Lecture Notes on a Nanobody Against a SnoaL-like Domain Protein

The target is a SnoaL-like domain-containing protein from Thermomonosporaceae, and the binder is a nanobody; residues in each are numbered sequentially along the chain shown.

Target sequence: MSDLYVPMPGAPALATEPPPTYEHPNVTLLKDGYTAFAKGDMDLIRGLLADDVVHRVPGRGPVCGEYRTPEEVLGFYVRLFELSGGTFHTEPYSVMANDEHGAALVQTYAERPGRILDGRAVDLFRIRDGKITEIRTLAEDQYADDAFWS

Starting nanobody sequence: QVQLVESGGGLVQAGGSLTLSCVASGRTFDTVEYGWFRQAPGKEREFVAAISWFTGITNYADSVKGRFTISRDDAKNTVYLQMNSLKPEETAVYYCAASKSIRPRFRASVVDYWGQGTQVTVSS

The two are predicted to dock like this:
Amino acid sequence: MSDLYVPMPGAPALATEPPPTYEHPNVTLLKDGYTAFAKGDMDLIRGLLADDVVHRVPGRGPVCGEYRTPEEVLGFYVRLFELSGGTFHTEPYSVMANDEHGAALVQTYAERPGRILDGRAVDLFRIRDGKITEIRTLAEDQYADDAFWS
Amino acid sequence: QVQLVESGGGLVQAGGSLTLSCVASGRTFDTVEYGWFRQAPGKEREFVAAISWFTGITNYADSVKGRFTISRDDAKNTVYLQMNSLKPEETAVYYCAASKSIRPRFRASVVDYWGQGTQVTVSS
């Protein structure tokens, strides 16, 4: 008698038919955030952020640090657009989430005089009650990111 | 590793409409931008339209704005180009293109994958 493996959360069913397509509500929330960010919709982004949100940017560059509150987080995004002449863009190509956490694999692009940022990163999220409470951006090559924003 | 197959080309009268389709297959996991280029006889391949796959942001060449619409269907892994009010000078081979990077100007030099092309002929 074969024992049925207890599936991990998010694992496909062991039946012979594929499971129906399902997207966790927090995956949808994060996707909406990236779409709003791409369109510059700061009001929509604000609505996704918890009042106690923190965006952490590791590294040693001038934009690295912690941005606390929705106002500081939005100010950080505006600064990235200003520094890049409006070219800063983050395009997710894989978004994952459960009830409390999320992650997105992203391609990041920006231009400054004589410099181009074209790299990969992971954005990590904490989510509570349909709001983002923490964002941490982890670049594949933090040295390149630090140099670009210097 | 990514294959792009165009369809929907053909002969159409000036002022007419045509929809091109491009089905992407293979390892499309991290391909983030799709678009259309065209090449008329004796000319260089030129940008027509692009769409960022996930966020849906579109860009168009000035010559086609308001007449052409790019869109995508996630479930079918397909990109469409709706072409309205076609002009004879838009006769060309139309190529689907894809890239692993979004850039403000989607130029041929940054394209990672090309389709084989589909002929569009606009008669007077």

Every structure and every binding outcome described here is computed, not measured in a laboratory.

The first step makes two mutations in the binder's CDR3 loop: arginine in place of Lys100 and alanine in place of Ile102. In the starting design, the backbone of Lys100 hydrogen-bonds to target Arg120. Ile102 rests against target His89 and Glu91, and its backbone hydrogen-bonds to target Gln107. The double mutant is predicted to bind much worse, so the starting design remains the current lead. The model no longer places the binder reliably, and no new contacts can be read. One possible reason is that alanine is much smaller than isoleucine and gives up nonpolar surface, but the two mutations came together and neither can be blamed alone.

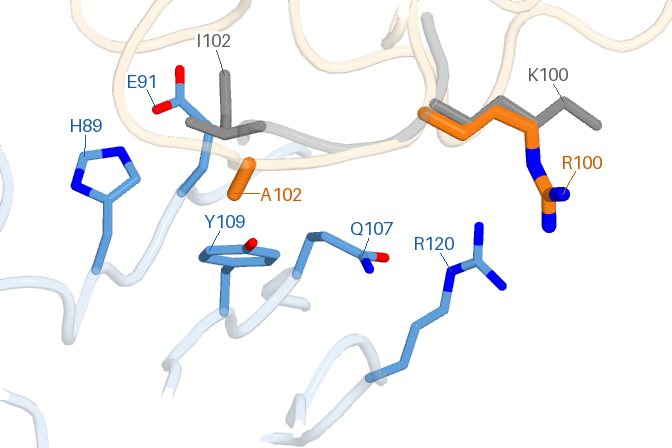
Close-up of arginine in place of Lys100 and alanine in place of Ile102, with the old side chains in gray, the new ones in orange and target residues His89, Glu91, Gln107, Tyr109 and Arg120 in blue. Here and below, any dashes link polar atoms that lie close in one sampled model; a bond that most other predictions lack is treated as absent in the text.

The second step puts arginine in place of Ser52 in CDR2 and threonine in place of Ser101 in CDR3. Ser52 makes only slight contact with target Glu91, while Ser101 hydrogen-bonds to target Asp118. Predicted affinity stays about the same, and the current lead is kept. Arg52 now lies against target Glu91 and forms a salt bridge with it, as opposite charges can. Thr101 keeps the hydrogen bond to Asp118 and also touches target Gln107 and Tyr109. Against these gains, the backbone of the binder's Phe54 loses its hydrogen bond to Glu91, which may be why the balance hardly moves.

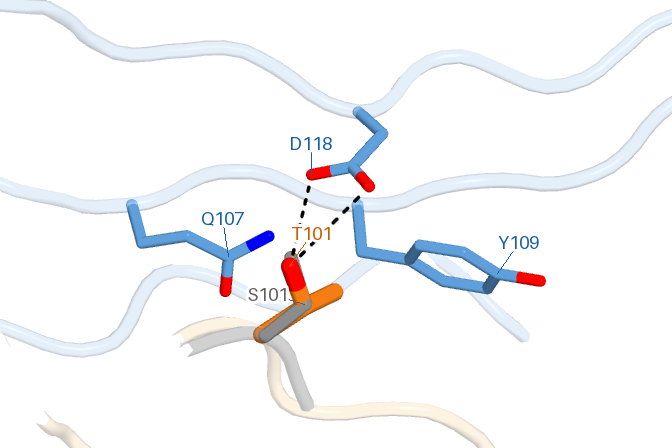
Close-up of threonine in place of Ser101, near target residues Gln107, Tyr109 and Asp118.

The third step changes two nonpolar residues: valine in place of Phe29 in CDR1 and leucine in place of Ile102 in CDR3. Phe29 lies against target Tyr93, Ser94 and Leu105. Ile102 has the contacts described in the first step. This pair is predicted to bind worse, and the current lead does not change. Val29 only grazes Tyr93, as might be expected when a large aromatic ring gives way to a small side chain. Leu102 reaches more of the target, touching His89, Glu91, Gln107 and Tyr109, but its backbone hydrogen bond to Gln107 is gone. Nearby, the binder's Arg103 loses its salt bridge with Asp118, and Pro104 loses its contacts with Thr87 and Tyr109. More contact at one residue does not guarantee a better interface.

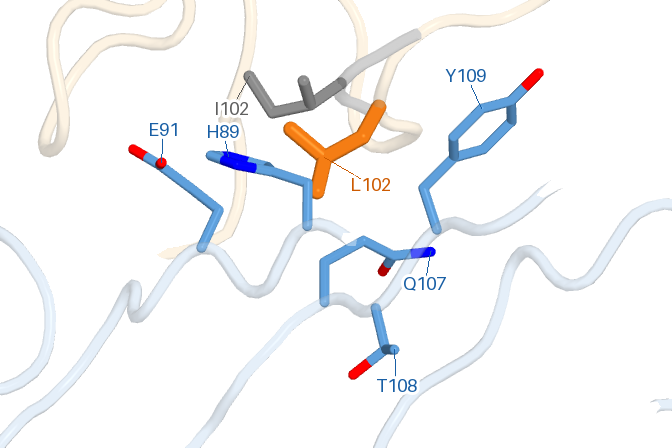
Close-up of leucine in place of Ile102, with target residues His89, Glu91, Gln107, Thr108 and Tyr109.

The fourth step works in CDR2, with glutamine in place of Ser52 and leucine in place of Phe54. Ser52 still has only its slight contact with target Glu91. Phe54 does much more: its side chain lies against target Lys31, Pro92 and Val95, and its backbone hydrogen-bonds to Glu91. Predicted affinity decreases by a large margin, and the current lead stays in place. The model offers no dependable position for the mutant. Leucine is nonpolar like phenylalanine but lacks the flat aromatic ring, and that loss may matter here, although the glutamine could also contribute.

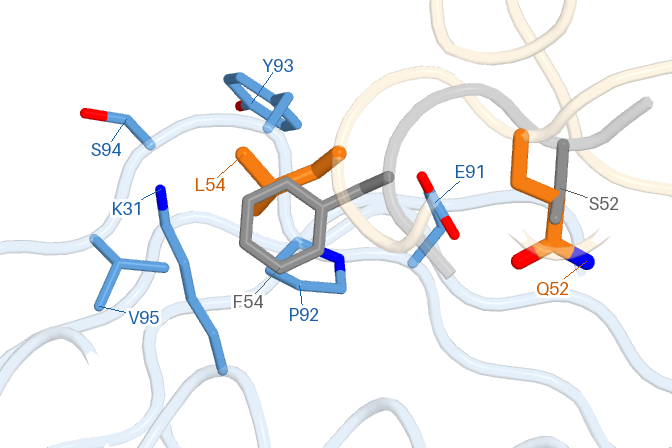
Close-up of glutamine in place of Ser52 and leucine in place of Phe54, with target residues Lys31, Glu91, Pro92, Tyr93, Ser94 and Val95.

The fifth step places threonine at Phe29 and serine at Thr55. Phe29 touches target Tyr93, Ser94 and Leu105. Thr55 lies against target Tyr34, Thr35, Ala38 and Glu91, and hydrogen-bonds to Glu91 through both its side chain and its backbone. Predicted affinity is about unchanged, so the current lead carries on. Thr29 barely reaches Tyr93. Ser55 keeps both hydrogen bonds to Glu91 but loses the surrounding surface contacts. Serine and threonine share a hydroxyl group, which probably helps explain why this mutation is tolerated. Other contacts shift as well: the binder's Trp53 gains a backbone hydrogen bond to Glu91, while Ile57 loses its contacts with Ala38 and Lys39.

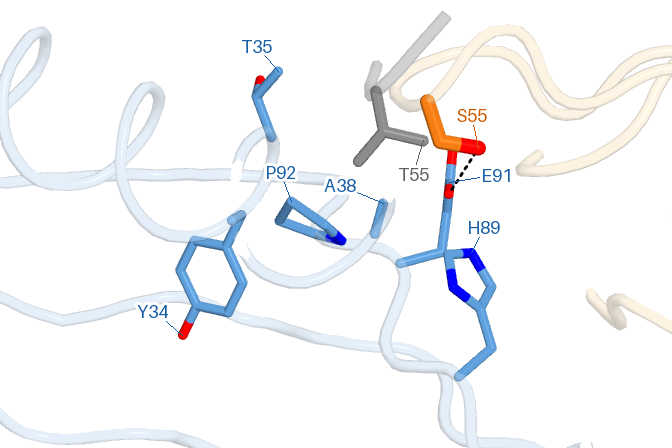
Close-up of serine in place of Thr55, with target residues Tyr34, Thr35, Ala38, His89, Glu91 and Pro92.

The sixth step combines three mutations: leucine in place of Thr31 in CDR1, leucine in place of Ser52 in CDR2, and arginine in place of Lys100 in CDR3. Thr31 has no steady contact with the target, Ser52 only brushes Glu91, and the backbone of Lys100 hydrogen-bonds to target Arg120. The triple mutant is predicted to bind better and becomes the current lead. Leu52 now lies against target His89 and Glu91, Arg100 keeps the backbone hydrogen bond, and Leu31 still has no steady contact. The added nonpolar surface at position 52 is a plausible source of the gain, but the three mutations are not separated. Arginine at position 100 also appeared in the first step, where the outcome was poor, so its partners matter.

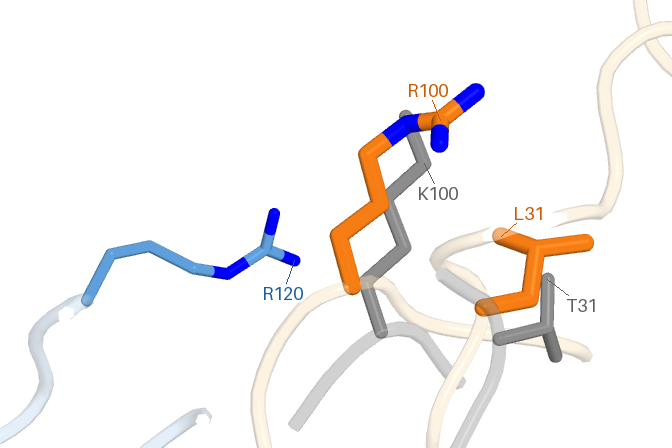
Close-up of leucine in place of Thr31 and arginine in place of Lys100, with target residue Arg120.

The seventh step puts methionine in place of Ile57 in CDR2 and lysine in place of Arg103 in CDR3. In the current lead, Ile57 lies against target Ala38. Arg103 rests on target Tyr109 and forms a salt bridge with target Asp118. This version is predicted to bind worse, and the current lead is retained. Met57 still touches Ala38, and Lys103 keeps the salt bridge but loses its contact with Tyr109. Lysine carries the same positive charge as arginine without the broad, flat end group, so it may cover the tyrosine less well.

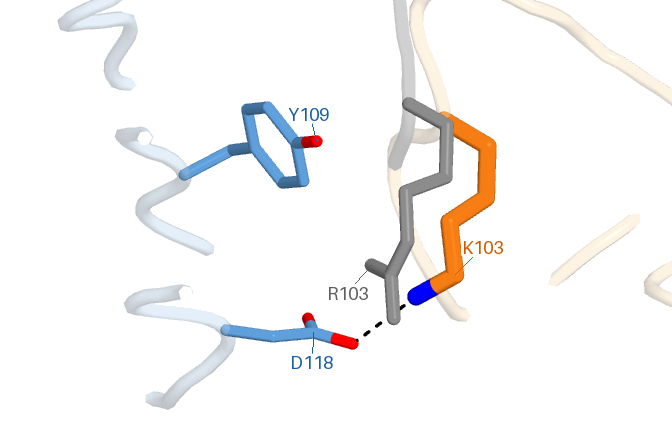
Close-up of lysine in place of Arg103, with target residues Tyr109 and Asp118.

The eighth step changes one residue in each loop: serine in place of Asp30, asparagine in place of Leu52, and aspartate in place of Ser101. Asp30 touches target Tyr93 and Arg120, and it bonds to Arg120 through both a salt bridge and a backbone hydrogen bond. Leu52 covers part of target His89 and Glu91, and Ser101 hydrogen-bonds to target Asp118. Predicted affinity falls sharply, leaving the current lead as it was. No trustworthy arrangement of the mutant emerges. Serine has no charge with which to pair with Arg120, and aspartate at position 101 would bring a second negative charge near Asp118. Either could hurt, but the step cannot separate them.

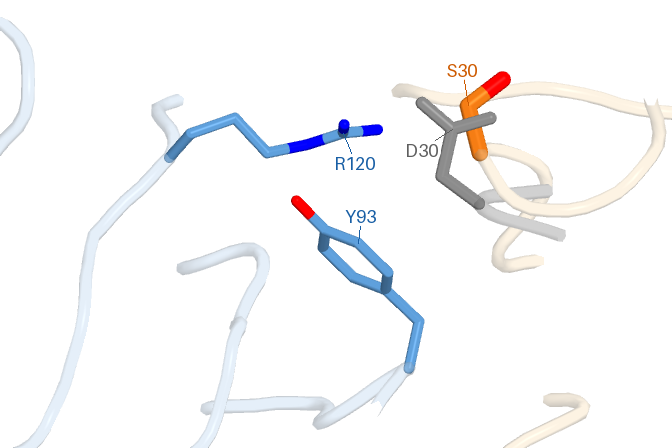
Close-up of serine in place of Asp30, with the variant laid onto the earlier design's pose and target residues Tyr93 and Arg120 shown.

The ninth step contains three nonpolar swaps: leucine in place of Val32, valine in place of Leu52, and phenylalanine in place of Pro104. Val32 in CDR1 lies against target Glu91, Tyr93 and Gln107. Leu52 touches His89 and Glu91, and Pro104 in CDR3 touches target Tyr109. The result is predicted to bind much worse, and the current lead survives. The mutant's position is too uncertain to interpret. All three replacements are nonpolar, so polarity alone does not account for the drop; changes in size and shape are a more likely cause.

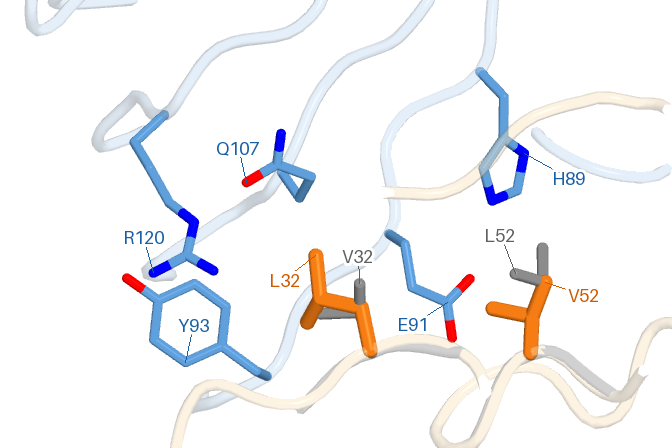
Close-up of leucine in place of Val32 and valine in place of Leu52, with the variant laid onto the earlier design's pose and target residues His89, Glu91, Tyr93, Gln107 and Arg120 shown.

The tenth step introduces leucine in place of Phe29, tryptophan in place of Asp30, and glutamate in place of Phe54. Phe29 touches target Tyr93 in the current lead. Asp30 pairs with Arg120, and Phe54 lies against Lys31, Pro92 and Val95 while its backbone hydrogen-bonds to Glu91. Predicted affinity drops by a large amount, so the current lead is not replaced. The model again fails to settle on a position. Tryptophan removes the negative charge facing Arg120, and glutamate puts a charge where an aromatic ring met partly nonpolar surface. Both are reasonable suspects, with no way here to rank them.

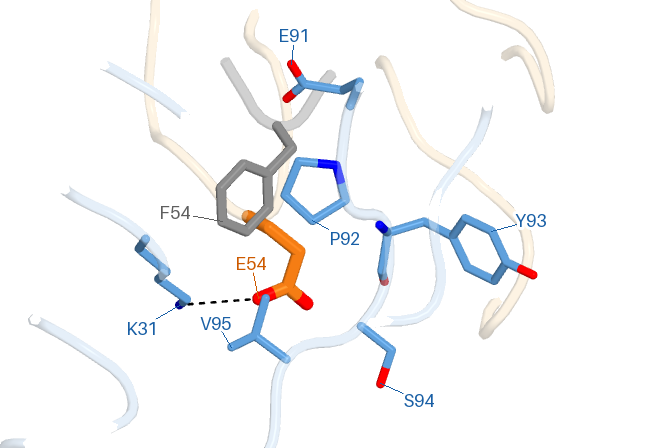
Close-up of glutamate in place of Phe54, with target residues Lys31, Glu91, Pro92, Tyr93, Ser94 and Val95.

The eleventh step looks gentle on paper: isoleucine in place of Leu52 and lysine in place of Arg107. Leu52 lies against target His89 and Glu91, while Arg107 in CDR3 has no steady contact with the target. Even so, the pair is predicted to bind far less well, and the current lead holds. No reliable contacts are available for the mutant. Isoleucine is as nonpolar as leucine but branches closer to the backbone, so shape at position 52 may matter. The lysine may also play a part, and the contacts do not settle the question.

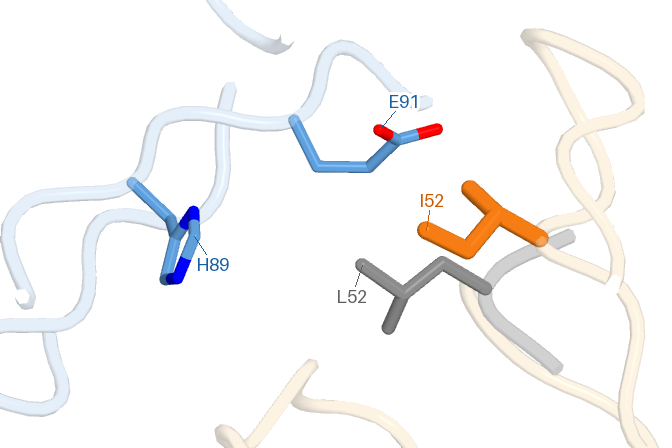
Close-up of isoleucine in place of Leu52, with target residues His89 and Glu91.

The twelfth step puts tyrosine in place of Trp53 and isoleucine in place of Thr55, both in CDR2. Trp53 only skims target Glu91. Thr55 lies against Glu91 and hydrogen-bonds to it through both side chain and backbone. Predicted affinity falls steeply, and the current lead continues. The modelled complex is not dependable. Isoleucine has no hydroxyl group, so it cannot replace the side-chain hydrogen bond to Glu91; that is a likely contributor, though the change at Trp53 is tested alongside it.

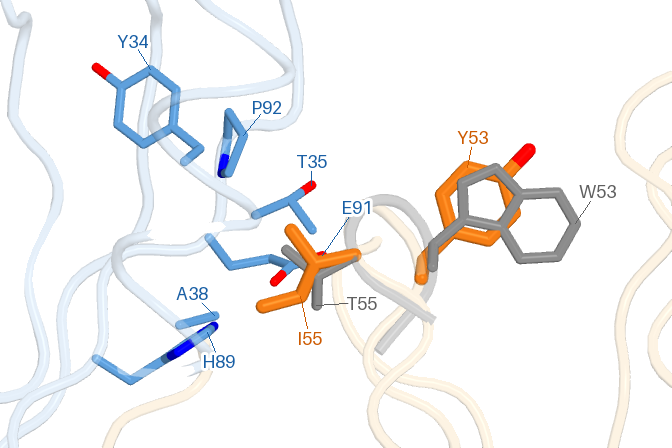
Close-up of tyrosine in place of Trp53 and isoleucine in place of Thr55, with the variant laid onto the earlier design's pose and target residues Tyr34, Thr35, Ala38, His89, Glu91 and Pro92 shown.

The thirteenth step returns to CDR3, with alanine in place of Ile102 and leucine in place of Phe106. Ile102 now lies against target His89 and Tyr109, and Phe106 has no steady contact with the target. The new design is predicted to bind better and takes over as the current lead. Ala102 touches Gln107 instead, and Leu106 remains without steady contact. Some changes look unfavorable: Arg103 loses its salt bridge with Asp118, and Arg100 sits near the like-charged target Arg120. The contacts therefore do not explain the gain. Alanine at position 102 accompanied a large loss in the first step, so its effect seems to depend on the rest of the binder.

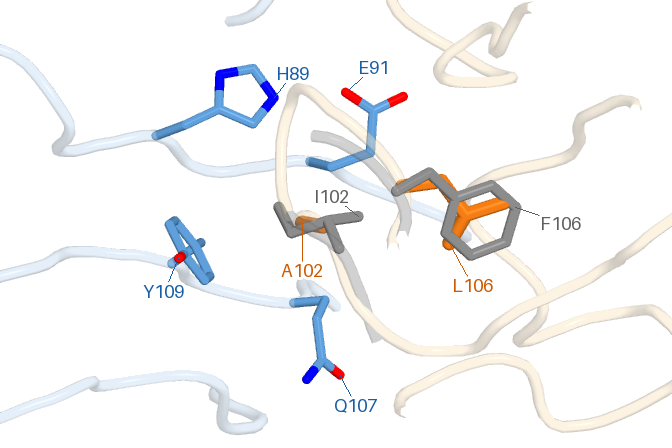
Close-up of alanine in place of Ile102 and leucine in place of Phe106, with target residues His89, Glu91, Gln107 and Tyr109.

The fourteenth step places asparagine at Glu33 in CDR1 and valine at Ile57 in CDR2. Glu33 has no steady contact with the target, and Ile57 lies against target Ala38. Predicted affinity increases, and this design becomes the current lead. Asn33 still has no steady contact, while Val57 makes only light contact with Ala38 and His89. Valine is slightly smaller than isoleucine and equally nonpolar, so it may fit this spot comfortably, but the visible contacts do not account for the improvement or divide it between the two mutations.

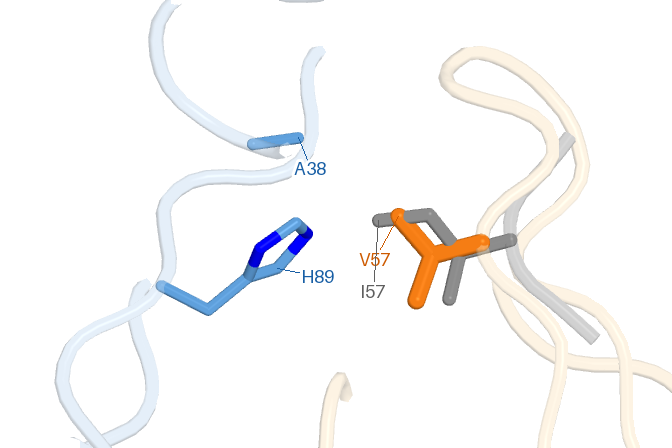
Close-up of valine in place of Ile57, with target residues Ala38 and His89.

The fifteenth step makes glutamine in place of Phe54, glycine in place of Thr55, and glycine in place of Arg103. Phe54 keeps its contacts with Lys31, Pro92 and Val95 and its backbone hydrogen bond to Glu91. Thr55 touches Ala38, His89 and Glu91, with both hydrogen bonds to Glu91 intact. Arg103 now rests against and hydrogen-bonds to Tyr109, and forms a salt bridge with target Glu111. The triple mutant is predicted to bind much worse, so the current lead stands. Its placement cannot be trusted. Together the mutations remove an aromatic ring, a hydroxyl group and a positive charge, all of which were in use, so a large loss is unsurprising even if its shares are unknown.

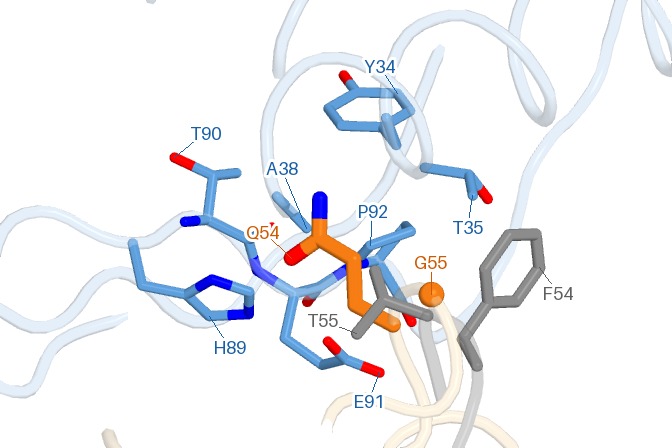
Close-up of glutamine in place of Phe54 and glycine in place of Thr55, with the variant laid onto the earlier design's pose and target residues Tyr34, Thr35, Ala38, His89, Thr90, Glu91 and Pro92 shown.

The sixteenth step stays in CDR2: arginine in place of Leu52, asparagine in place of Thr55, and leucine in place of Val57. Leu52 lies against His89 and Glu91, Thr55 has the contacts just described, and Val57 only lightly meets Ala38 and His89. Predicted affinity decreases greatly, and the current lead is unchanged. This time the model does show contacts. Arg52 forms a salt bridge with Glu91 and a hydrogen bond to His89, and Leu57 moves against target Lys39. However, Asn55 barely meets Thr35 and Glu91 and has lost both hydrogen bonds, and the backbone bonds from Phe54 to Glu91 and from Ala102 to Asp118 also disappear. The new salt bridge probably does not make up for these losses.

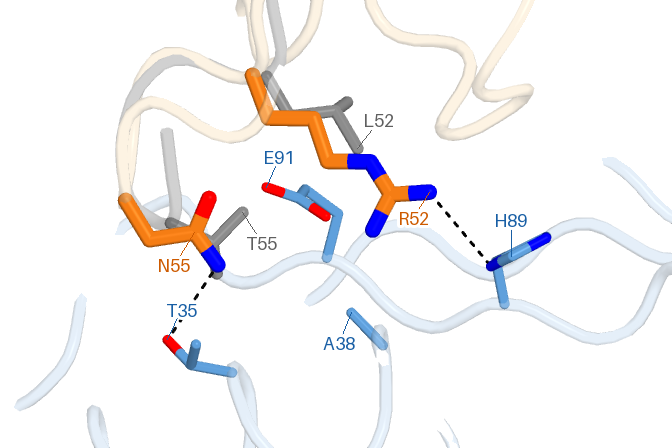
Close-up of asparagine in place of Thr55 and arginine in place of Leu52, with the old binder laid onto the new pose and target residues Thr35, Ala38, His89 and Glu91 shown.

The seventeenth step puts glutamate in place of Arg100 and asparagine in place of Ser101 in CDR3. Arg100 sits near target Arg120, a pairing of like charges, and Ser101 hydrogen-bonds to Asp118. The double mutant is predicted to bind worse, and the current lead is kept. Glu100 does form a salt bridge with Arg120, and Asn101 keeps the hydrogen bond to Asp118. Yet Ala102 loses its backbone hydrogen bond to Asp118, and Pro104 loses its contact with Tyr109. Those neighboring losses may outweigh the repaired charge pairing.

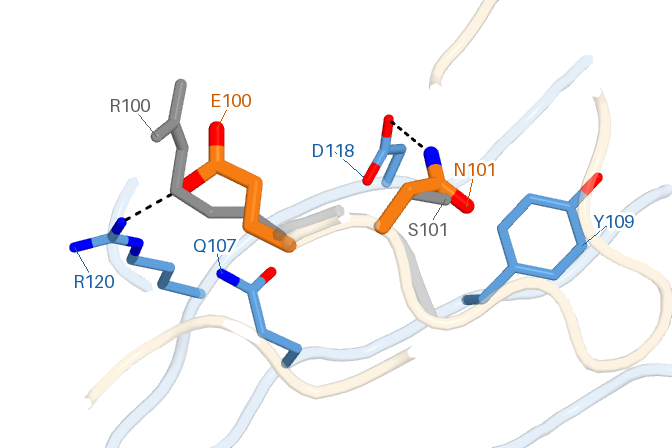
Close-up of glutamate in place of Arg100 and asparagine in place of Ser101, with target residues Gln107, Tyr109, Asp118 and Arg120.

The best design overall is the one from the fourteenth step. It differs from the start by leucine at positions 31, 52 and 106, asparagine at 33, valine at 57, arginine at 100 and alanine at 102, and it is predicted to bind much better than the starting nanobody.

Final nanobody sequence: QVQLVESGGGLVQAGGSLTLSCVASGRTFDLVNYGWFRQAPGKEREFVAAILWFTGVTNYADSVKGRFTISRDDAKNTVYLQMNSLKPEETAVYYCAASRSARPRLRASVVDYWGQGTQVTVSS

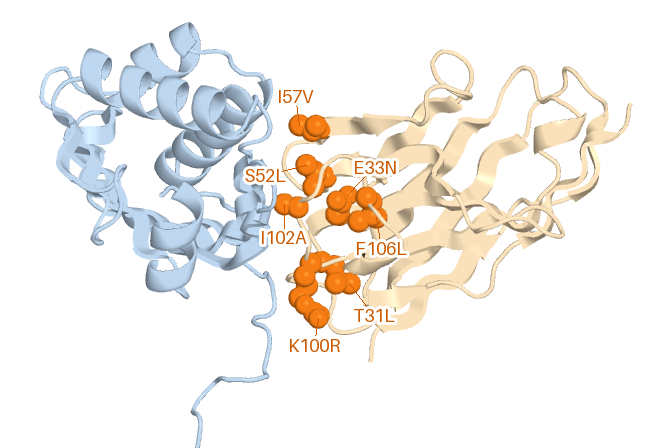
The whole final complex, with the target in pale blue, the binder in pale orange and the side chains that differ from the start shown as orange spheres.

What does this target want from a binder? The predictions favor a CDR2 loop that meets target Glu91 and its surroundings. Position 54 favors phenylalanine against Lys31, Pro92 and Val95; leucine, glutamate and glutamine there all come with large predicted losses, though always beside other mutations. Position 55 favors a small side chain with a hydroxyl group: serine is tolerated in place of threonine, while isoleucine, glycine and asparagine appear only in much weaker designs. Position 52 favors leucine, and even valine or isoleucine accompanies a sharp drop. At position 57, valine belongs to an improved design, while methionine and leucine appear in weaker ones.

In CDR1, the predictions favor keeping Asp30, whose negative charge suits target Arg120, and keeping Val32 against Glu91, Tyr93 and Gln107. In CDR3, they favor a small polar residue at 101 to hydrogen-bond with Asp118, and arginine at 103 to cover Tyr109 and pair with nearby acidic residues. Avoid adding negative charge beside Asp118, and do not trust a new salt bridge alone to bring a gain, since it may cost contacts nearby. Finally, treat positions 100 and 102 with caution: arginine and alanine there accompany a large loss in one setting and belong to the best design in another. Because nearly every lesson comes from mutations made together, testing them singly would be the natural next check.